# Substitutions in a minibinder against an HTH marR-type domain-containing protein

The target is an HTH marR-type domain-containing protein from Micrococcales.

Target sequence: MWEMAGSALMDGRILGYLMMMREPYVSSADLGSALSASAGSVSMSTRRLVDSGFIKRHVVPGDRSHYFRAEDDIWGSWLAGERRYLDRQRITIEQGLSVLDPANGQDEEVRRRLVNGRDYMAWVSQYHRKMLADWEAFKADRDETAQEAEPTPPDPSQEPR

Starting binder sequence: SITNARELLEYLAGLIESDKYSPEQKVKLFIIFMEVLYAYRQGIELSEEIIKKILEEIEEVIQ

Co-folded model of the target and the binder:
Amino acid sequence: MWEMAGSALMDGRILGYLMMMREPYVSSADLGSALSASAGSVSMSTRRLVDSGFIKRHVVPGDRSHYFRAEDDIWGSWLAGERRYLDRQRITIEQGLSVLDPANGQDEEVRRRLVNGRDYMAWVSQYHRKMLADWEAFKADRDETAQEAEPTPPDPSQEPR
Amino acid sequence: SITNARELLEYLAGLIESDKYSPEQKVKLFIIFMEVLYAYRQGIELSEEIIKKILEEIEEVIQ
Repeated sequence: MWEMAGSALMDGRILGYLMMMREPYVSSADLGSALSASAGSVSMSTRRLVDSGFIKRHVVPGDRSHYFRAEDDIWGSWLAGERRYLDRQRITIEQGLSVLDPANGQDEEVRRRLVNGRDYMAWVSQYHRKMLADWEAFKADRDETAQEAEPTPPDPSQEPR
Repeated sequence: SITNARELLEYLAGLIESDKYSPEQKVKLFIIFMEVLYAYRQGIELSEEIIKKILEEIEEVIQ
């Protein structure tokens, strides 16, 4: 009974650890040690987190260890993930519509409710794409403003010894 | 009282915002916050037993 919730909790714990670490990346073995987690649990969690776009694999040439780091912007990845969830719900409703028998005294109110749900999921999914685009524009503007405010480095020709 | 993930998240946010705790404590609280937030966004309902265990973990961090 802890295992389903424990799997999601482990995913969140790994993500939080990677977000707060000062190192540029960490091995799966070190994650296991830091979080007191089995190699199997870490392997499954990191695979899910990579597939969802929350963390990245990092390859060190000549080293067969698996290394990971957090994405720079996990919140944009979360917004994108919500769109995929809505798309999956839309597809499920489409399957429900296909089960209705048009030759069998059709149930117009059932069909109408399912069509409305499908359309709702599609409509919200479009707004998630727009929200992500607007978030990317905000980040770009914020970063440009921060670069304009950066102090000029000292002139090396005037440095005391 | 705290009975669900949303209330846990609000409690954790309050602790993290407080001036009472060290940076090291806040890192640990943030990791617990992400643990709960991720489960919440996955649509997983936390049992009363799991909530109690998470609260015990939080208490150990802030002692």

All structures here are computer models, and their binding effects are predicted rather than measured.

## 1. R41H

R41H leaves predicted affinity essentially unchanged, so the starting binder remains the best design so far. R41, in the binder's second helix, packs against target W78 and forms a salt bridge with target E82. Histidine touches both and hydrogen bonds to W78, while binder L37 loses contact with target W75. The new hydrogen bond may offset these losses.

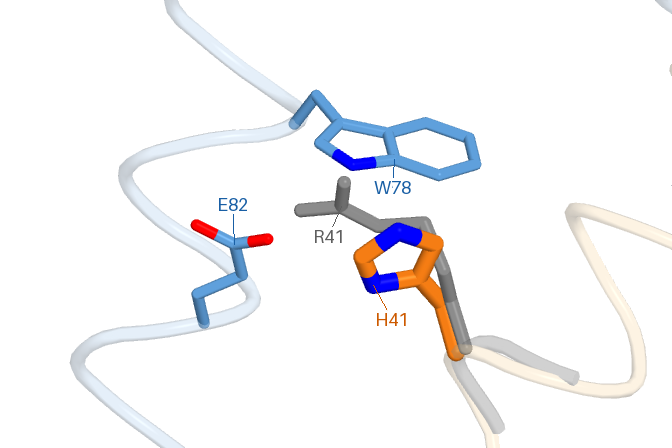
R41H beside target W78 and E82, with the old side chain gray, the new one orange and target residues blue. The close-ups each come from a single predicted structure, whose polar contacts are dashed; the text follows the consensus of the predictions, so the two can differ.

## 2. M34L

M34L is computed to be unfavorable and is dropped. Binder M34, also in helix 2, lies against target L15, G16, M19, W75 and W78. The mutant cannot be placed reliably, so its contacts are unknown. Leucine is similarly hydrophobic but shorter and branched, and may fit this surface less well than flexible methionine.

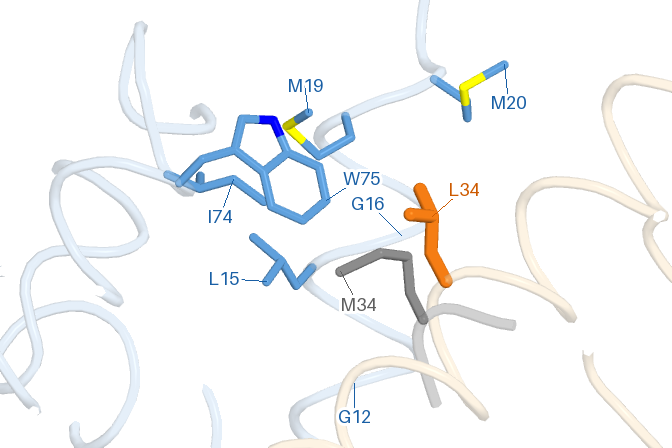
M34L with target G12, L15, G16, M19, M20, I74 and W75.

## 3. K53W

With K53W, computed binding holds about level, and the substitution is not kept. Binder K53, in helix 3, has no consistent contact with the target, and tryptophan only grazes target R13. A large ring seems to offer little where it has so little to lie against.

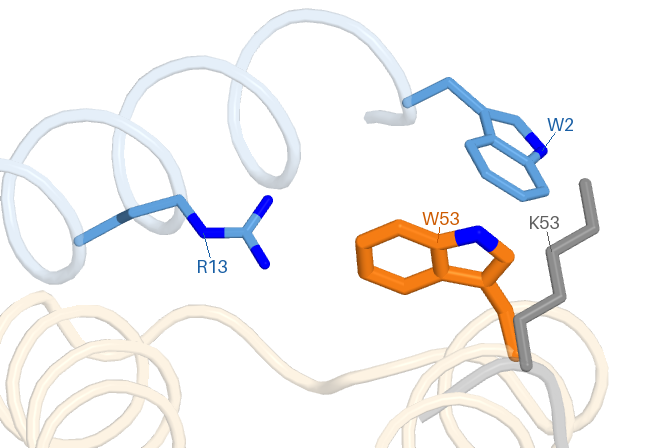
K53W with target W2 and R13.

## 4. Y38I

Y38I is predicted to weaken binding, so tyrosine stays. From helix 2, binder Y38 rests against target A8, D11, G12, L49 and F54. The mutant's position on the target is uncertain. Small residues such as alanine and glycine leave room on a helix for a flat ring, and isoleucine probably cannot fill that space or reach as far.

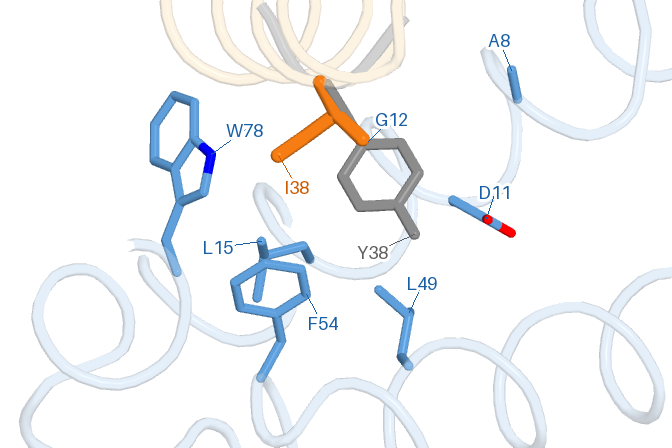
Y38I with target A8, D11, G12, L15, L49, F54 and W78.

## 5. E35L/R41P

Predicted affinity falls sharply with E35L/R41P, and the pair is discarded. Binder E35, in helix 2, packs on target L9 and R13 and forms a salt bridge with R13, while binder R41 pairs with target E82. No dependable binding arrangement emerges for the mutant. Neither new residue can form a salt bridge, and proline may also distort the helix, but their effects cannot be separated.

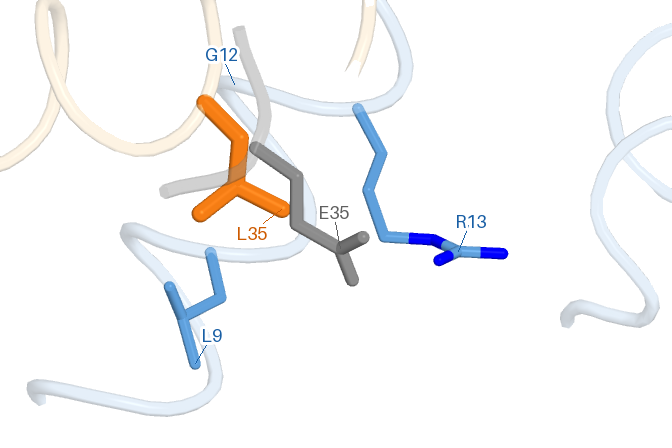
E35L with target L9, G12 and R13.

## 6. Y38P/E57K

Y38P/E57K is computed to be strongly unfavorable and is not adopted. Proline removes the ring that sits by target A8 and G12. In helix 3, lysine reverses the charge of binder E57, which forms a salt bridge with target R13. The mutant has no trustworthy placement. Losing tyrosine is a plausible cause, given Y38I, and this pair says little about E57K alone.

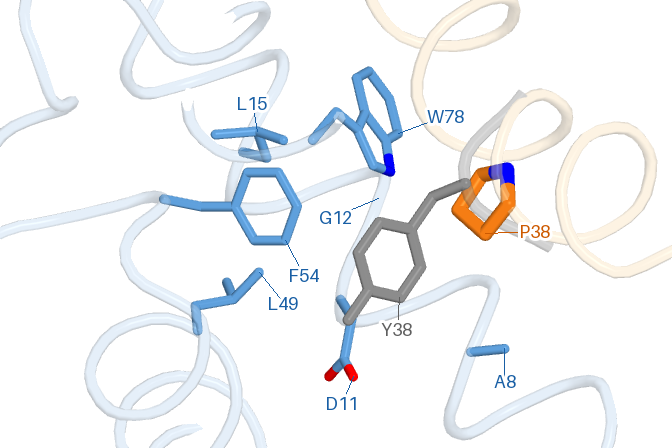
Y38P, laid onto the earlier design's pose, with target A8, D11, G12, L15, L49, F54 and W78.

## 7. A39P

Computed binding goes up with A39P, and this mutant becomes the best design so far. Binder A39, late in helix 2, touches target L9, whereas proline touches both A8 and L9. Binder Y38 also gains contact with target L15, and the binder's loop residue L46 with target L9. Proline often disrupts helices, but here its nonpolar ring may add packing and settle its neighbors against the target.

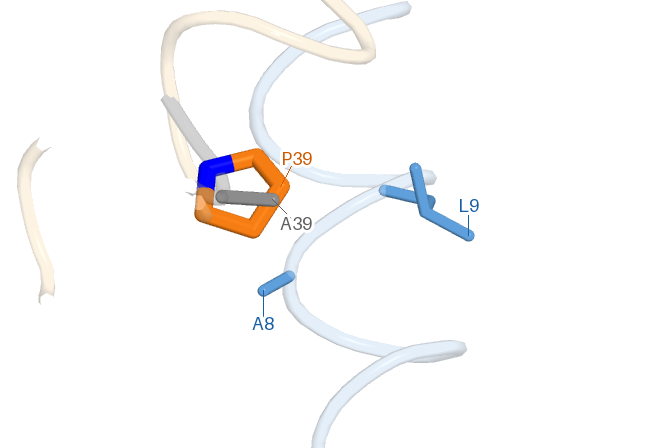
A39P with target A8 and L9.

## 8. R41F/I44V

Added to the A39P design, R41F/I44V is predicted to weaken binding and is set aside. Phenylalanine packs on target W78, G81 and E82 but cannot keep arginine's salt bridge to E82. In the binder's loop, I44 only brushes target A8, while valine packs on target M4 and A5. Binder Y38 loses target L15.

Unlike the histidine tried earlier, phenylalanine offers no side-chain hydrogen bond in exchange for the salt bridge. That may matter, although valine could share the responsibility.

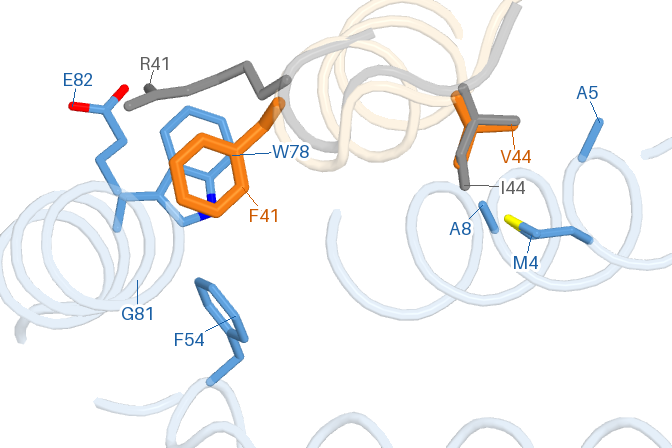
R41F/I44V with target M4, A5, A8, F54, W78, G81 and E82.

## 9. Y38Q/I44N

Y38Q/I44N brings a large drop in predicted affinity and goes no further. In the best design so far, binder Y38 contacts target A8, D11, G12, L15, L49, F54 and W78, while binder I44 scarcely meets target A8. The mutant cannot be positioned with confidence. Putting a polar amide in place of the ring on this mostly nonpolar patch is the likelier cause, though neither substitution is tested alone.

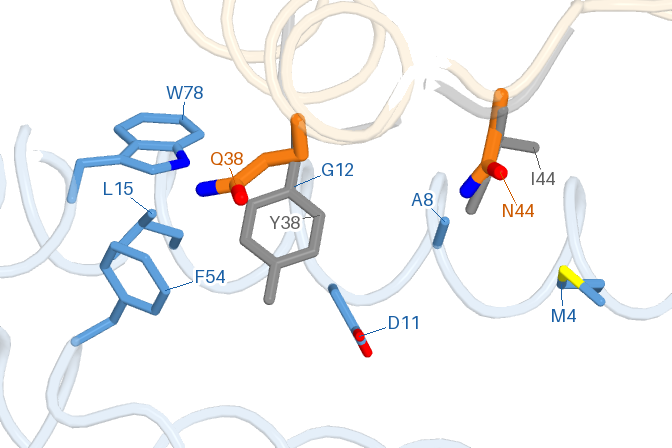
Y38Q/I44N, laid onto the earlier design's pose, with target M4, A8, D11, G12, L15, F54 and W78.

## 10. E35D

Computed binding goes down steeply with E35D, so glutamate is retained. In the best design so far, binder E35 packs along target L9 and R13, and no reliable arrangement is found for the mutant. Aspartate keeps the charge but is one methylene shorter and less suited to a helix. Charge alone is evidently not enough, and reach or helix stability may be what counts.

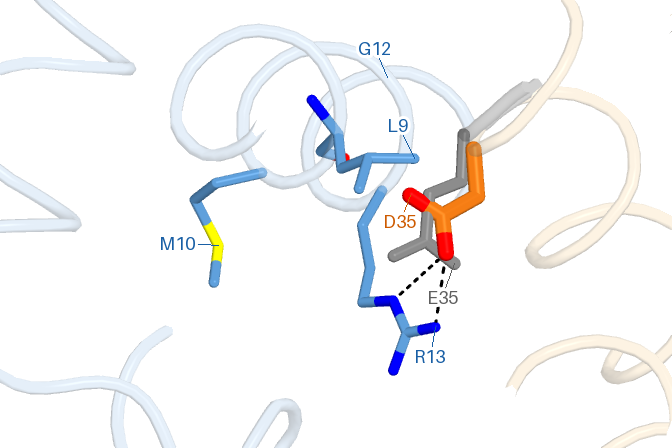
E35D with target L9, M10, G12 and R13.

## 11. E45W/L46G

E45W/L46G is predicted to weaken binding greatly, and both loop substitutions are dropped. Binder E45 has no lasting target contact, while binder L46 packs on target L9. In the mutant, tryptophan takes up contact with L9 and glycine loses it. Binder P39 also loses target L9, and binder Y38 loses target L15. Glycine may loosen the loop and disturb nearby packing, or the bulky tryptophan may push it out of place.

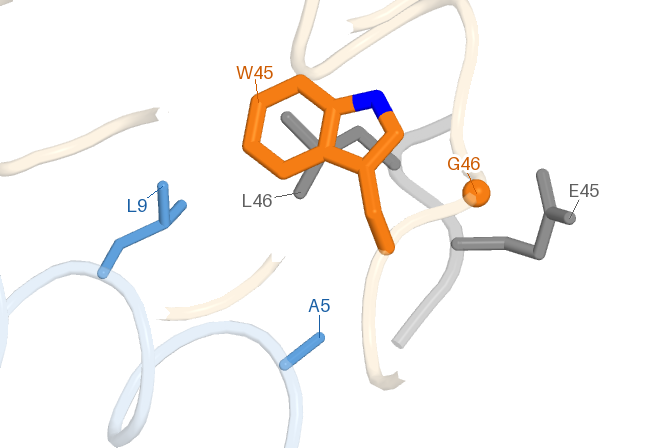
E45W/L46G with target A5 and L9.

## 12. F30N/I50F

Predicted affinity falls far with F30N/I50F, leaving A39P as the best design so far. Binder F30, in helix 2, packs on target M19 and M20, and binder I50, in helix 3, on target L9. The mutant's contacts cannot be modelled with confidence. Polar asparagine is a poor match for methionines, and a rigid ring may crowd position 50, so either could be responsible.

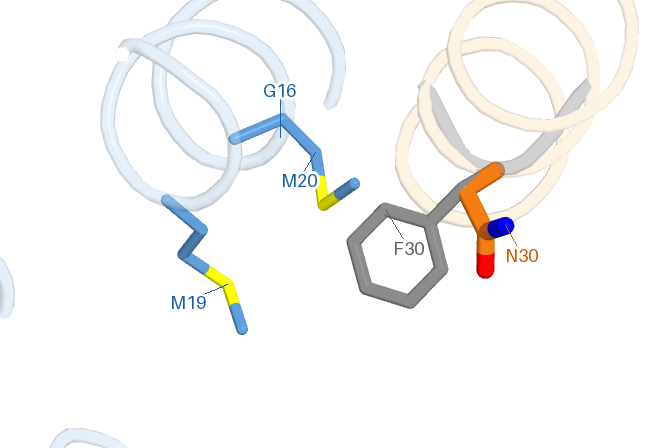
F30N, laid onto the earlier design's pose, with target G16, M19 and M20.

## 13. I31L/I54W

I31L/I54W is computed to be highly unfavorable and is not carried forward. Binder I31, in helix 2, lies against target R13 and Y17, while binder I54, in helix 3, only skims target L9. The mutant finds no convincing placement. Leucine moves the side chain's branch point and tryptophan adds much bulk, which might upset the interface or the binder's own packing.

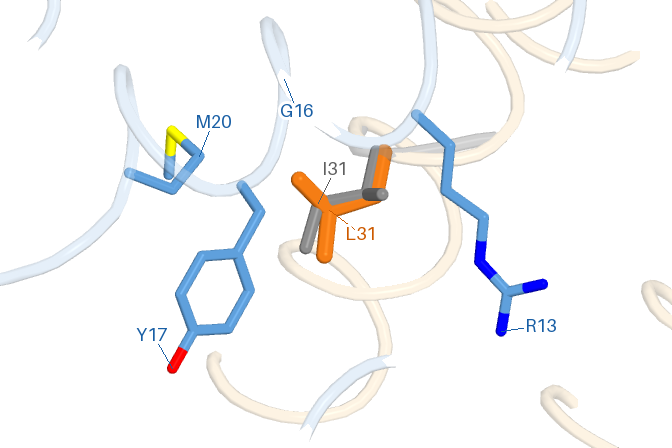
I31L, laid onto the earlier design's pose, with target R13, G16, Y17 and M20.

## 14. F30I/M34L

With F30I/M34L, computed binding goes down markedly, and the original residues stay. Binder F30 and M34 sit a helical turn apart and together cover target L15, G16, M19, M20, W75 and W78. Where the mutant would sit is unclear. M34L was already unfavorable in the starting binder, and the larger loss here suggests that isoleucine also falls short of the ring it replaces. Hydrophobic character alone does not seem to satisfy this patch.

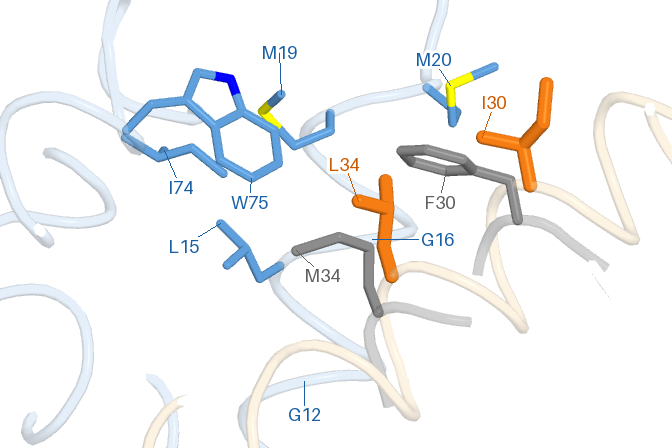
F30I/M34L with target G12, L15, G16, M19, M20, I74 and W75.

## 15. L37A/Q42S

L37A/Q42S is predicted to strengthen binding, and both substitutions join A39P in the best design so far. In helix 2, binder L37 packs on target W75 and W78, and alanine keeps only W78. Binder Q42 hardly reaches target W78, whereas S42 makes a backbone hydrogen bond with target R88.

Binder R41 gains packing on target G81 but also nears the like-charged target R84. Binder M34, Y38 and P39 lose contact with target W75, W78 and L9, respectively. Smaller side chains may let the end of the helix sit closer and form the new hydrogen bond, but these mixed changes do not fully explain the gain or show which substitution provides it.

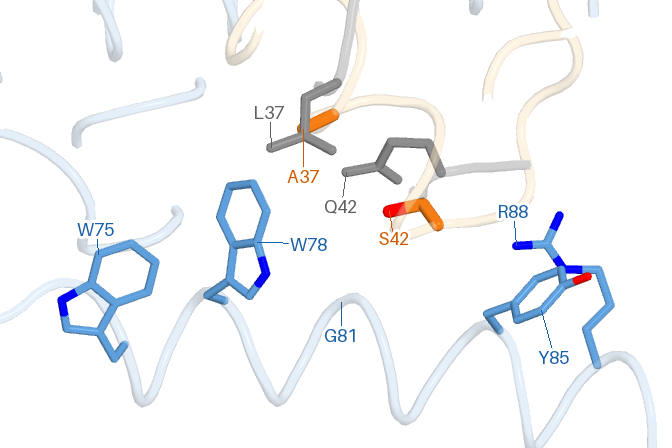
L37A/Q42S with target W75, W78, G81, Y85 and R88.

## 16. I50M/E57K

Predicted affinity rises with I50M/E57K, and both helix 3 substitutions are kept. Binder I50 touches only target L9, while the longer, flexible methionine also reaches target W2 and A5. Binder E57 has a salt bridge with target R13, which lysine replaces with a close approach of like charges.

Binder R41 gains a hydrogen bond to the backbone of target W78 and packs on target E82, and binder I31 trades target R13 for M20. The added packing may outweigh the charge repulsion, but neither substitution is tested alone, so E57K could be helping or merely tolerated.

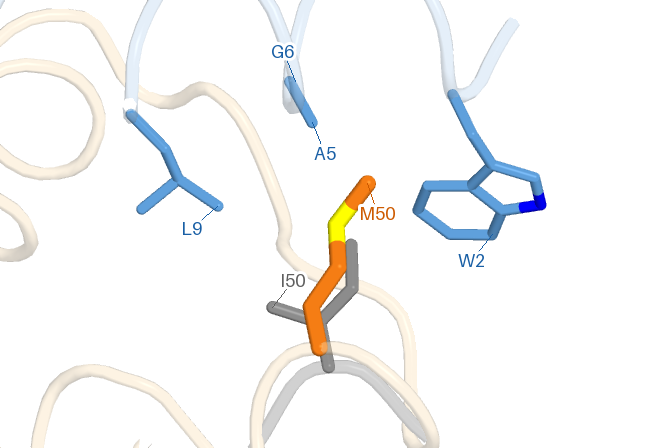
I50M with target W2, A5, G6 and L9.

## The best design and what the target wants

The best design overall carries L37A/A39P/Q42S/I50M/E57K. Its interface is modelled with confidence, and it is predicted to bind far more strongly than the starting binder.

Final binder sequence: SITNARELLEYLAGLIESDKYSPEQKVKLFIIFMEVAYPYRSGIELSEEMIKKILEKIEEVIQ

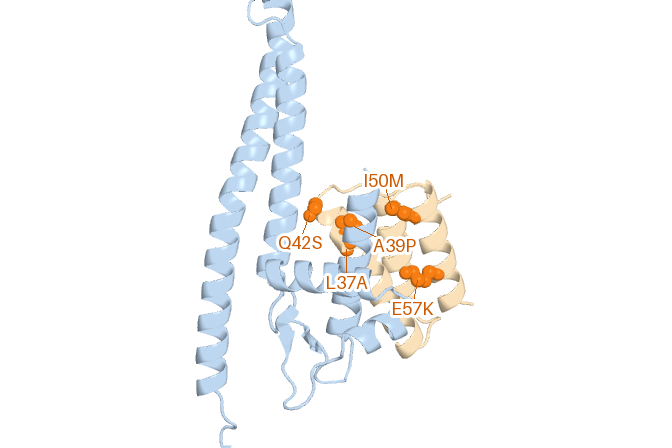
The final complex, with the target pale blue, the binder pale orange and side chains that differ from the start as orange spheres.

The predictions favor a binder whose second helix carries the interface with closely fitted side chains. Single substitutions support tyrosine at 38 against target A8, G12 and F54, methionine at 34 against target L15, G16 and W78, full-length glutamate at 35 beside target R13, and proline at 39 by target A8. Paired substitutions suggest, less firmly, keeping F30 and I31 against the target's G16 to M20 stretch and L46 against target L9.

Toward the end of that helix, the models favor small residues at binder positions 37 and 42, tested together, and accept arginine or histidine at 41 near target W78 and E82. In helix 3, they favor methionine at 50, reaching target W2, A5 and L9, though only in combination with K57.

The changes to avoid, by these predictions, are replacing the ring at binder position 38, shortening the side chains at 34 or 35, and probably putting a polar residue at 30 or glycine at 46. Added bulk at a fringe position such as 53 brings no computed benefit.